Nanobody variants against the toxin HicA

The target is HicA, the toxin of a bacterial toxin-antitoxin pair. The site considered here spans parts of two helices and the loops beside them, and it mixes aromatic, aliphatic and charged side chains.

Target sequence: MAQIEKLLAQIENNPKNVKFTDLVKICNHYFGEPRQQGTSHCVYKTPWTGDPRVNIQEKNGKAKVYQVKQVLEAIKKLKEIEEDVEDG

The binder is a nanobody (VHH) of 122 residues, with this starting sequence: QVQLVESGGGMVQPGGSLRLSCAASGFKFSGYWMSWVRRAPGKGPEWVSTIGPGGSLKYYADSVKGRFTISRDNAKNTLYLQMNSLKPEDTALYYCARPDGGNIYSVEDLHWGQGTQVTVSS

Numbering runs sequentially along each chain and follows no antibody scheme. All structures and binding effects described here come from computation, and none has been measured. Each trial edits the best design so far, called the incumbent. The first incumbent is the starting design, which cannot be placed on the target with confidence.

Trial 1 combines S56R and L57Y in CDR2 with Y105H in CDR3. The set is predicted to hurt binding. It enlarges two neighbouring side chains, adds a positive charge and swaps a phenol ring for an imidazole. Neither design has a reliable pose, so contacts cannot explain the loss, and no single edit can be blamed. The starting design stays.

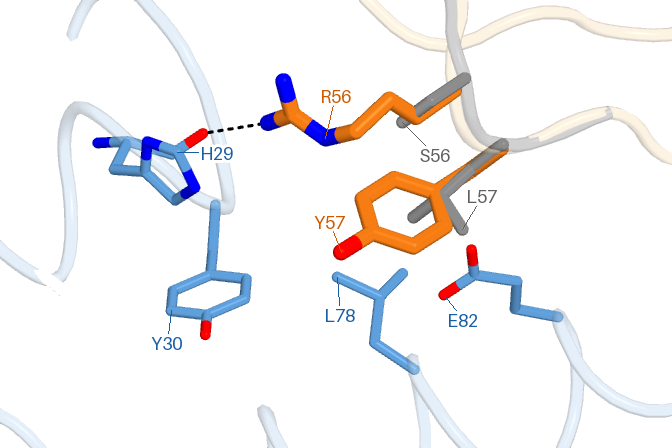
L57Y and S56R near target His29, Tyr30, Leu78 and Glu82, with the old binder laid onto the new pose, old side chains in gray, new ones in orange and target residues in blue. The close-ups each come from a single predicted structure, whose polar contacts are dashed; only those that persist from model to model count as bonds in the text.

Trial 2 makes G55M and Y59K in CDR2 and G102L in CDR3. The modelled complex binds less tightly than the incumbent's. Replacing two glycines may restrict the loops, and the lysine removes an aromatic ring, but the pose is still uncertain and these effects cannot be separated. All three edits are dropped.

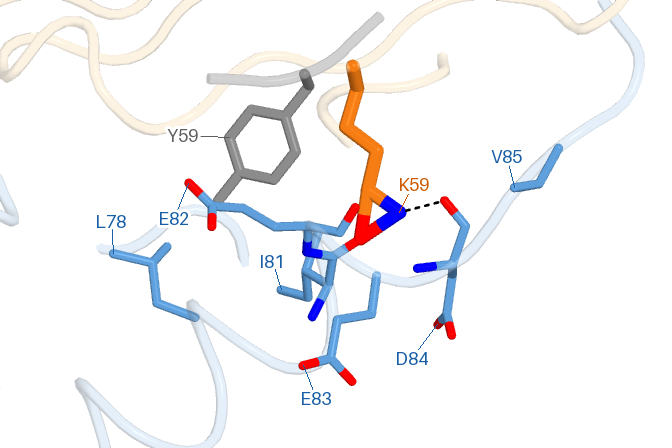
Y59K, shown with target Leu78, Ile81, Glu82 and Val85.

Trial 3 is G31R in CDR1, and the predicted outcome is a loss of affinity. A long cationic side chain appears where there was none, which could cost the loop space or backbone freedom. Without a dependable pose on either side, the cause stays open. Gly31 is kept.

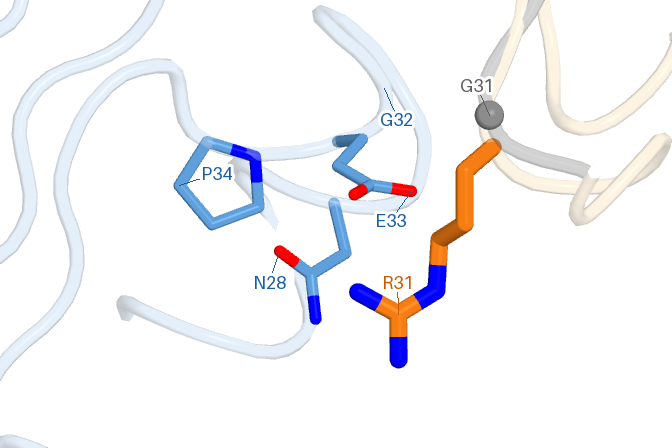
G31R, shown with target Asn28, Gly32, Glu33 and Pro34.

Trial 4 brings together K28T in CDR1 with I104F and Y105R in CDR3. Versus the incumbent, this variant is predicted to bind better, and its pose is clear enough to read. Binder Phe104 rests against target Pro47 and Ile81, Thr28 only grazes target Glu33, and Arg105 finds no lasting partner. An aromatic ring suits those two nonpolar side chains, which makes Phe104 a plausible contributor, although this trial cannot divide the credit. All three edits pass into the new incumbent.

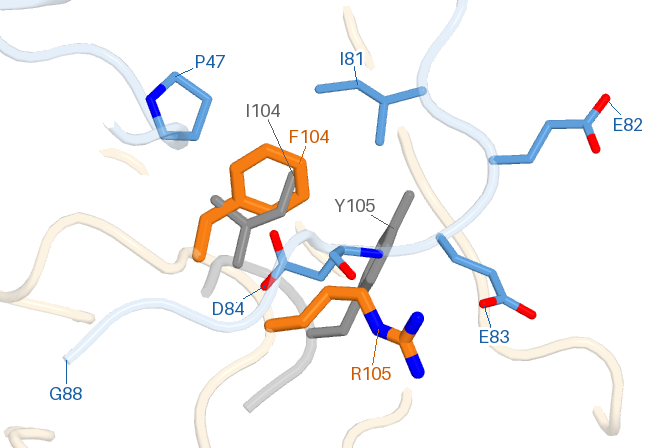
Y105R and I104F, shown with target Pro47, Ile81, Glu82, Glu83 and Asp84.

Trial 5 is G54T in CDR2. In terms of predicted binding, it is a large step backward. In the incumbent, binder Gly54 and target His29 share a hydrogen bond between their backbones, whereas the threonine variant has no trustworthy pose. Such a bond brings the main chains close, and a branched side chain probably crowds the approach or disfavors the loop shape it needs. The edit is dropped.

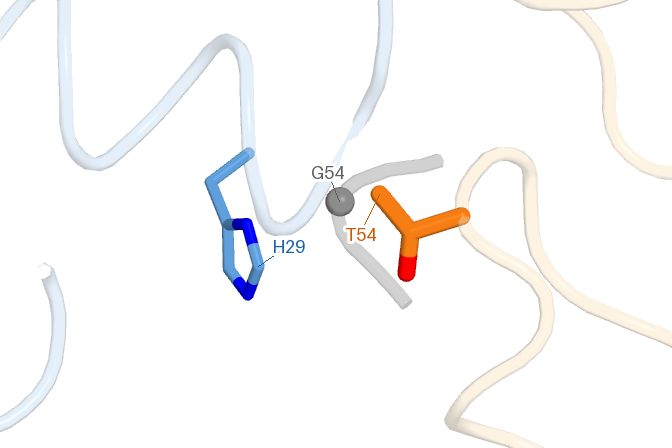
G54T, shown with target His29.

In trial 6, the N103K variant, the computed interaction with the target is preserved. Asn103 in CDR3 just brushes target Pro47, while the longer lysine lies against target Asp84. The charges are complementary, but the contact brings no clear gain, perhaps because water competes for both groups. The incumbent keeps Asn103.

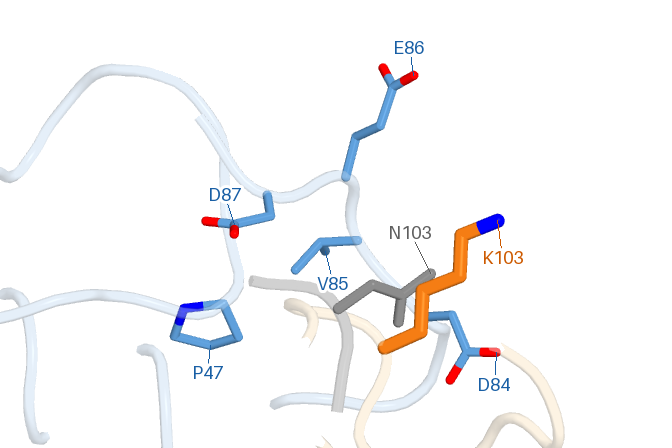
N103K, shown with target Pro47, Asp84, Val85, Glu86 and Asp87.

Trial 7 turns to L57W in CDR2, which is predicted to hurt binding badly. Binder Leu57 nestles against target Tyr30 and Leu78, and with tryptophan the binder can no longer be placed reliably. Both residues are hydrophobic, so the likely problem is fit, with a broad, rigid indole taking the space of a compact side chain. Leu57 stays.

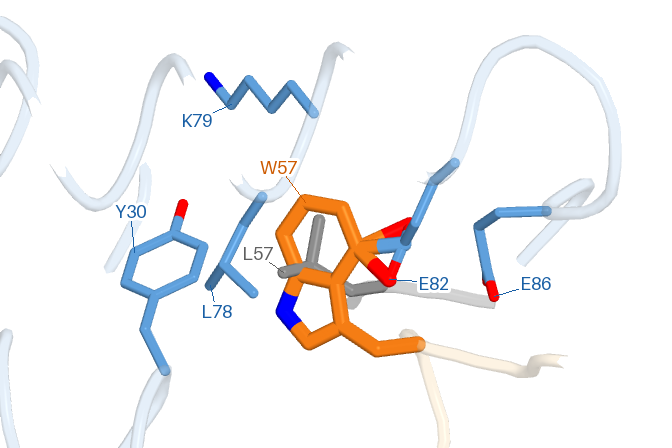
L57W, shown with target Tyr30, Leu78, Lys79 and Glu82.

Trial 8 makes W33E in CDR1. The modelled complex binds far less tightly than the incumbent's. Binder Trp33 leans on target Leu78, and the glutamate variant lacks a well-defined pose. The edit removes a large nonpolar surface and offers the leucine a carboxylate, which is presumably costly to withdraw from water. It is not kept.

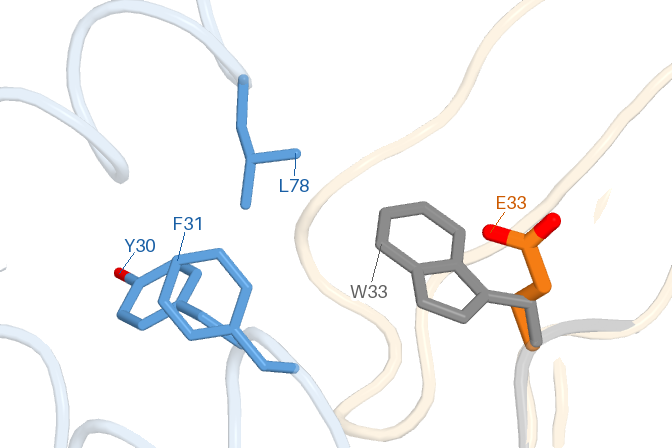
W33E laid onto the earlier design's pose, with target Tyr30, Phe31 and Leu78.

Trial 9 is N103E, and the predicted outcome is a large loss of affinity. The light touch of binder Asn103 on target Pro47 gives way to an uncertain pose. Since lysine is tolerated here, length alone is an unlikely cause. Repulsion from the target's acidic stretch around Asp84 would fit both results. Asn103 stays.

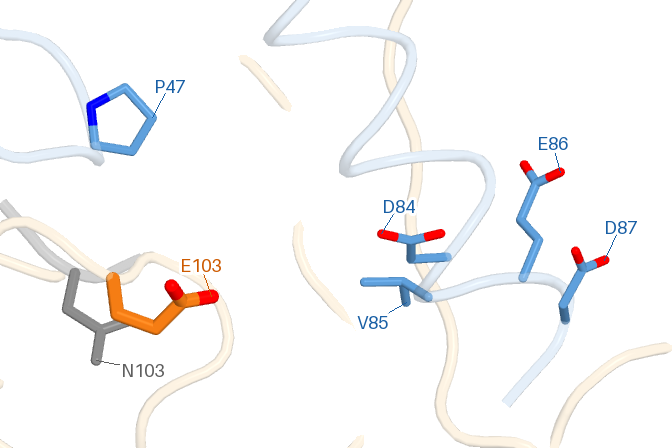
N103E, shown with target Pro47, Asp84, Glu86 and Asp87.

Trial 10 makes S56M in CDR2. Versus the incumbent, it is expected to bind far worse. Binder Ser56 forms a hydrogen bond with target His29, and the methionine variant settles into no convincing pose. Methionine lacks the hydroxyl and needs more room, so a small polar residue seems the better match beside this histidine. The edit is dropped.

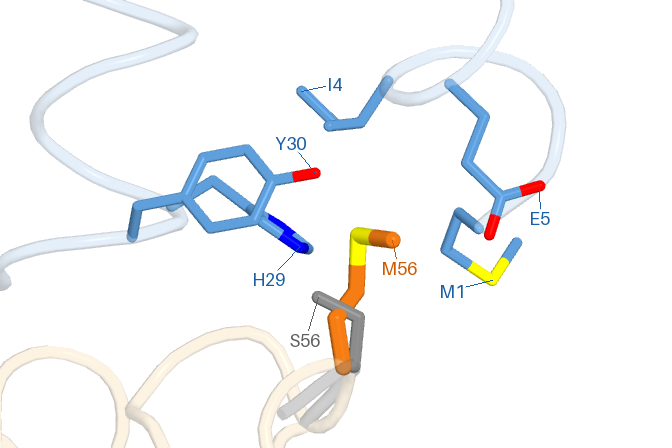
S56M laid onto the earlier design's pose, with target Met1, Ile4, His29 and Tyr30.

Trial 11 is W33F. In terms of predicted binding, it is an improvement over the incumbent. Binder Phe33 sits against target Leu78, just as the tryptophan does, so the contacts alone do not explain the gain. Unlike glutamate, phenylalanine retains a nonpolar aromatic face, and its smaller ring may fit more comfortably. W33F is carried forward.

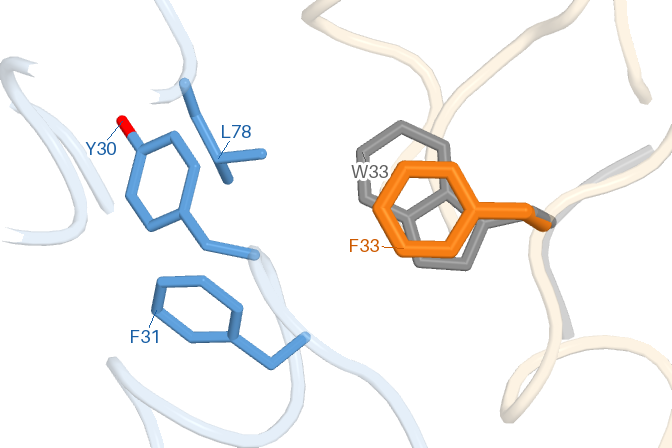
W33F, shown with target Tyr30, Phe31 and Leu78.

In trial 12, the P53D variant, the computed interaction is greatly weakened. Pro53 in CDR2 lies along target Tyr30, Phe31 and Gly32, whereas aspartate leaves the pose unresolved. Proline supplies a nonpolar ring and stiffens the loop. Aspartate probably gives up both benefits while bringing a charge to an uncharged patch. Pro53 stays.

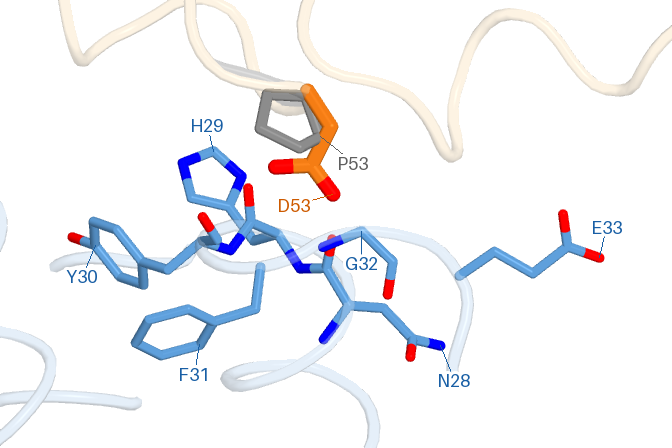
P53D laid onto the earlier design's pose, with target residues Asn28 through Glu33.

Trial 13 turns to G52N in CDR2, which is predicted to help binding greatly. Binder Gly52 has no consistent contact with the target, while Asn52 makes a hydrogen bond to the backbone of target His29. The short amide appears to bridge a gap that glycine leaves open, reinforcing the hold that binder Gly54 and Ser56 have on the same residue. This variant becomes the incumbent.

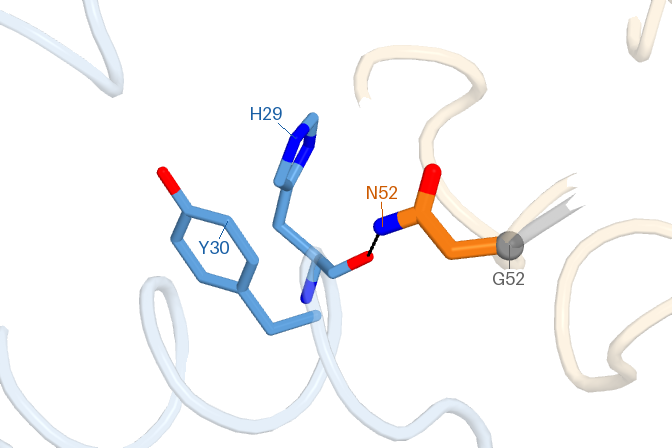
G52N, shown with target His29 and Tyr30.

Trial 14 makes T28K, restoring the starting residue in CDR1. The modelled complex binds about as tightly as the incumbent's. Binder Thr28 hardly reaches target Glu33, while lysine lies against it and forms a salt bridge. The cost of ordering and desolvating a flexible lysine may cancel the attraction. The result also suggests that K28T matters little to the gain in trial 4. Thr28 stays.

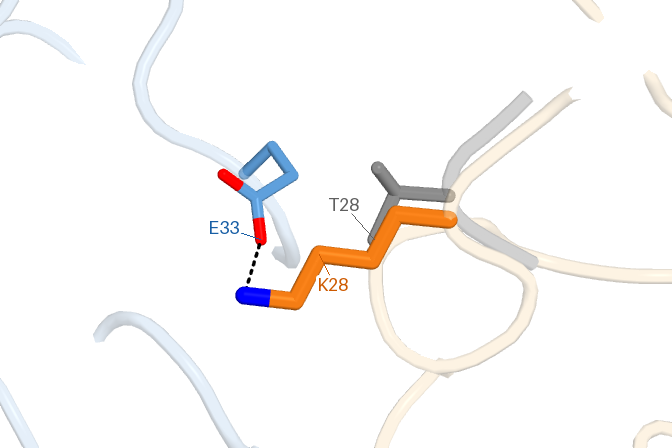
T28K, shown with target Glu33.

Trial 15 is F33I, and the predicted outcome is a large loss of affinity. In the current incumbent, binder Phe33 touches both Phe31 and Leu78 of the target, but the isoleucine variant cannot be positioned with confidence. Hydrophobicity is apparently not enough. Taken with tryptophan and glutamate, this result points to a need for a flat aromatic ring, whose reach a short branched chain cannot match. Phe33 is kept.

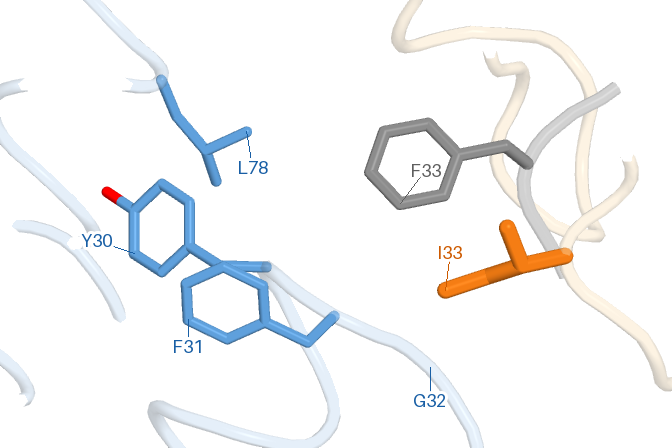
F33I, shown with target Tyr30, Phe31, Gly32 and Leu78.

Trial 16 makes G54L. Versus the incumbent, it is predicted to bind far worse. Binder Gly54 still makes its main-chain hydrogen bond with target His29, and leucine yields no dependable pose. A polar and a nonpolar replacement now fare alike, which suggests that glycine's small size or backbone freedom is what counts. The edit is dropped.

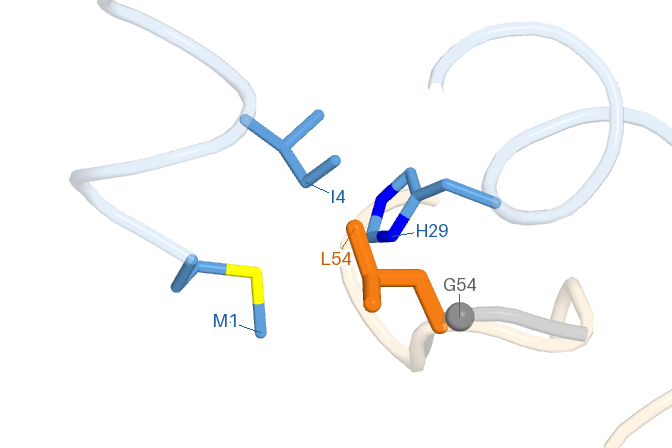
G54L laid onto the earlier design's pose, with target Met1, Ile4 and His29.

Trial 17 is R105M in CDR3. In terms of predicted binding, it is neither a gain nor a loss. Binder Arg105 now rests on target Val85, whereas methionine lies against target Ile81, Glu82 and Glu83. Elsewhere, binder Thr28 gains a hydrogen bond to target Glu33 and Phe104 reaches target Leu78, while Phe33 loses touch with target Phe31. These shifts may offset one another. The incumbent keeps Arg105.

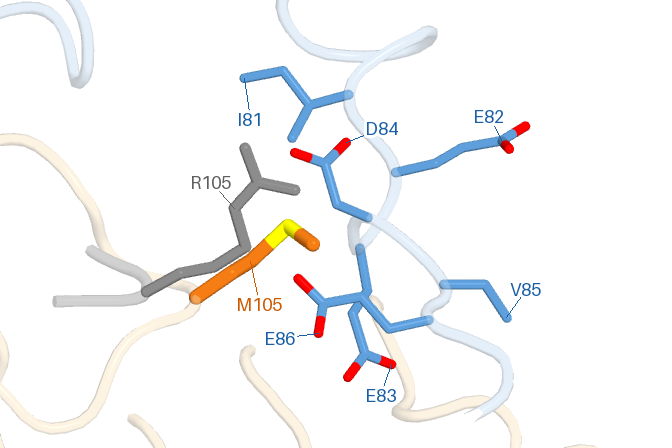
R105M, shown with target residues Ile81 through Glu86.

In trial 18, the G31K variant, the computed interaction is much weakened. Binder Gly31 shares a backbone hydrogen bond with target Glu33, and lysine merely rests against that residue. Binder Pro53 also loses contact with target Tyr30, as does Tyr59 with target Glu82, although Arg105 gains a hydrogen bond to the backbone of that glutamate. With arginine also unfavorable in trial 3, a long side chain here probably disturbs the close backbone fit by more than a nearby opposite charge can repay. Gly31 stays.

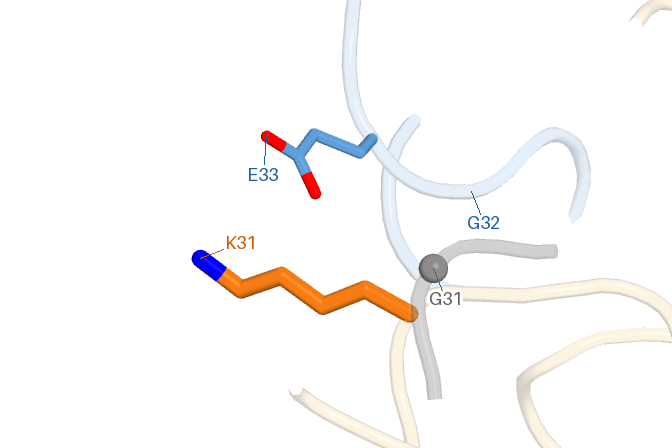
G31K, shown with target Gly32 and Glu33.

The best design overall is the incumbent from trial 13, carrying K28T, W33F, G52N, I104F and Y105R. It is predicted to bind far better than the start, and its interface is modelled with moderate confidence.

Final sequence: QVQLVESGGGMVQPGGSLRLSCAASGFTFSGYFMSWVRRAPGKGPEWVSTINPGGSLKYYADSVKGRFTISRDNAKNTLYLQMNSLKPEDTALYYCARPDGGNFRSVEDLHWGQGTQVTVSS

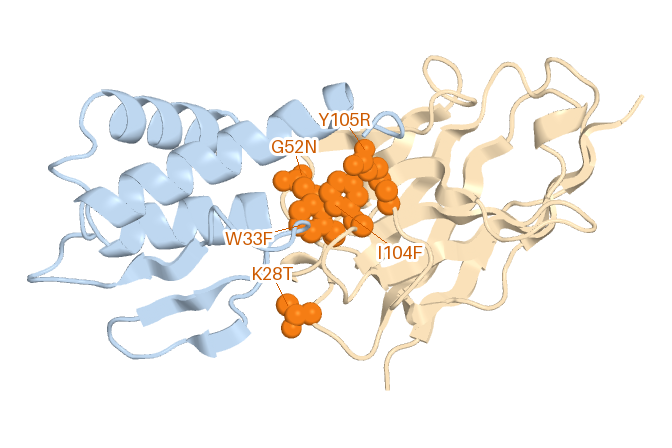
The whole final complex, with the target in pale blue, the binder in pale orange and the side chains that differ from the start as orange spheres.

The predictions favor a binder that fits closely along the target from His29 to Glu33. CDR2 does much of this work, with a short amide at 52, glycine at 54 and a small hydroxyl residue at 56 all hydrogen bonding to target His29, and proline at 53 covering the next residues. Glycine at binder position 31 pairs with the backbone of target Glu33.

Around target Leu78, they favor nonpolar side chains of matching shape: an aromatic ring at 33, with phenylalanine ahead of tryptophan, and leucine at 57. Binder Tyr59 hydrogen bonds to the backbone of target Leu78, Phe104 covers target Pro47 and Ile81, and the backbone of Asp100 bonds to target Lys45, though none of these three is tested alone.

Binder positions 28, 103 and 105 allow some variation, but added contacts there bring no clear predicted gain, even a salt bridge. The predictions argue against replacing the glycines at 31 and 54, adding bulk at 56 or 57, removing the ring at 33, or placing an acidic side chain at 33, 53 or 103.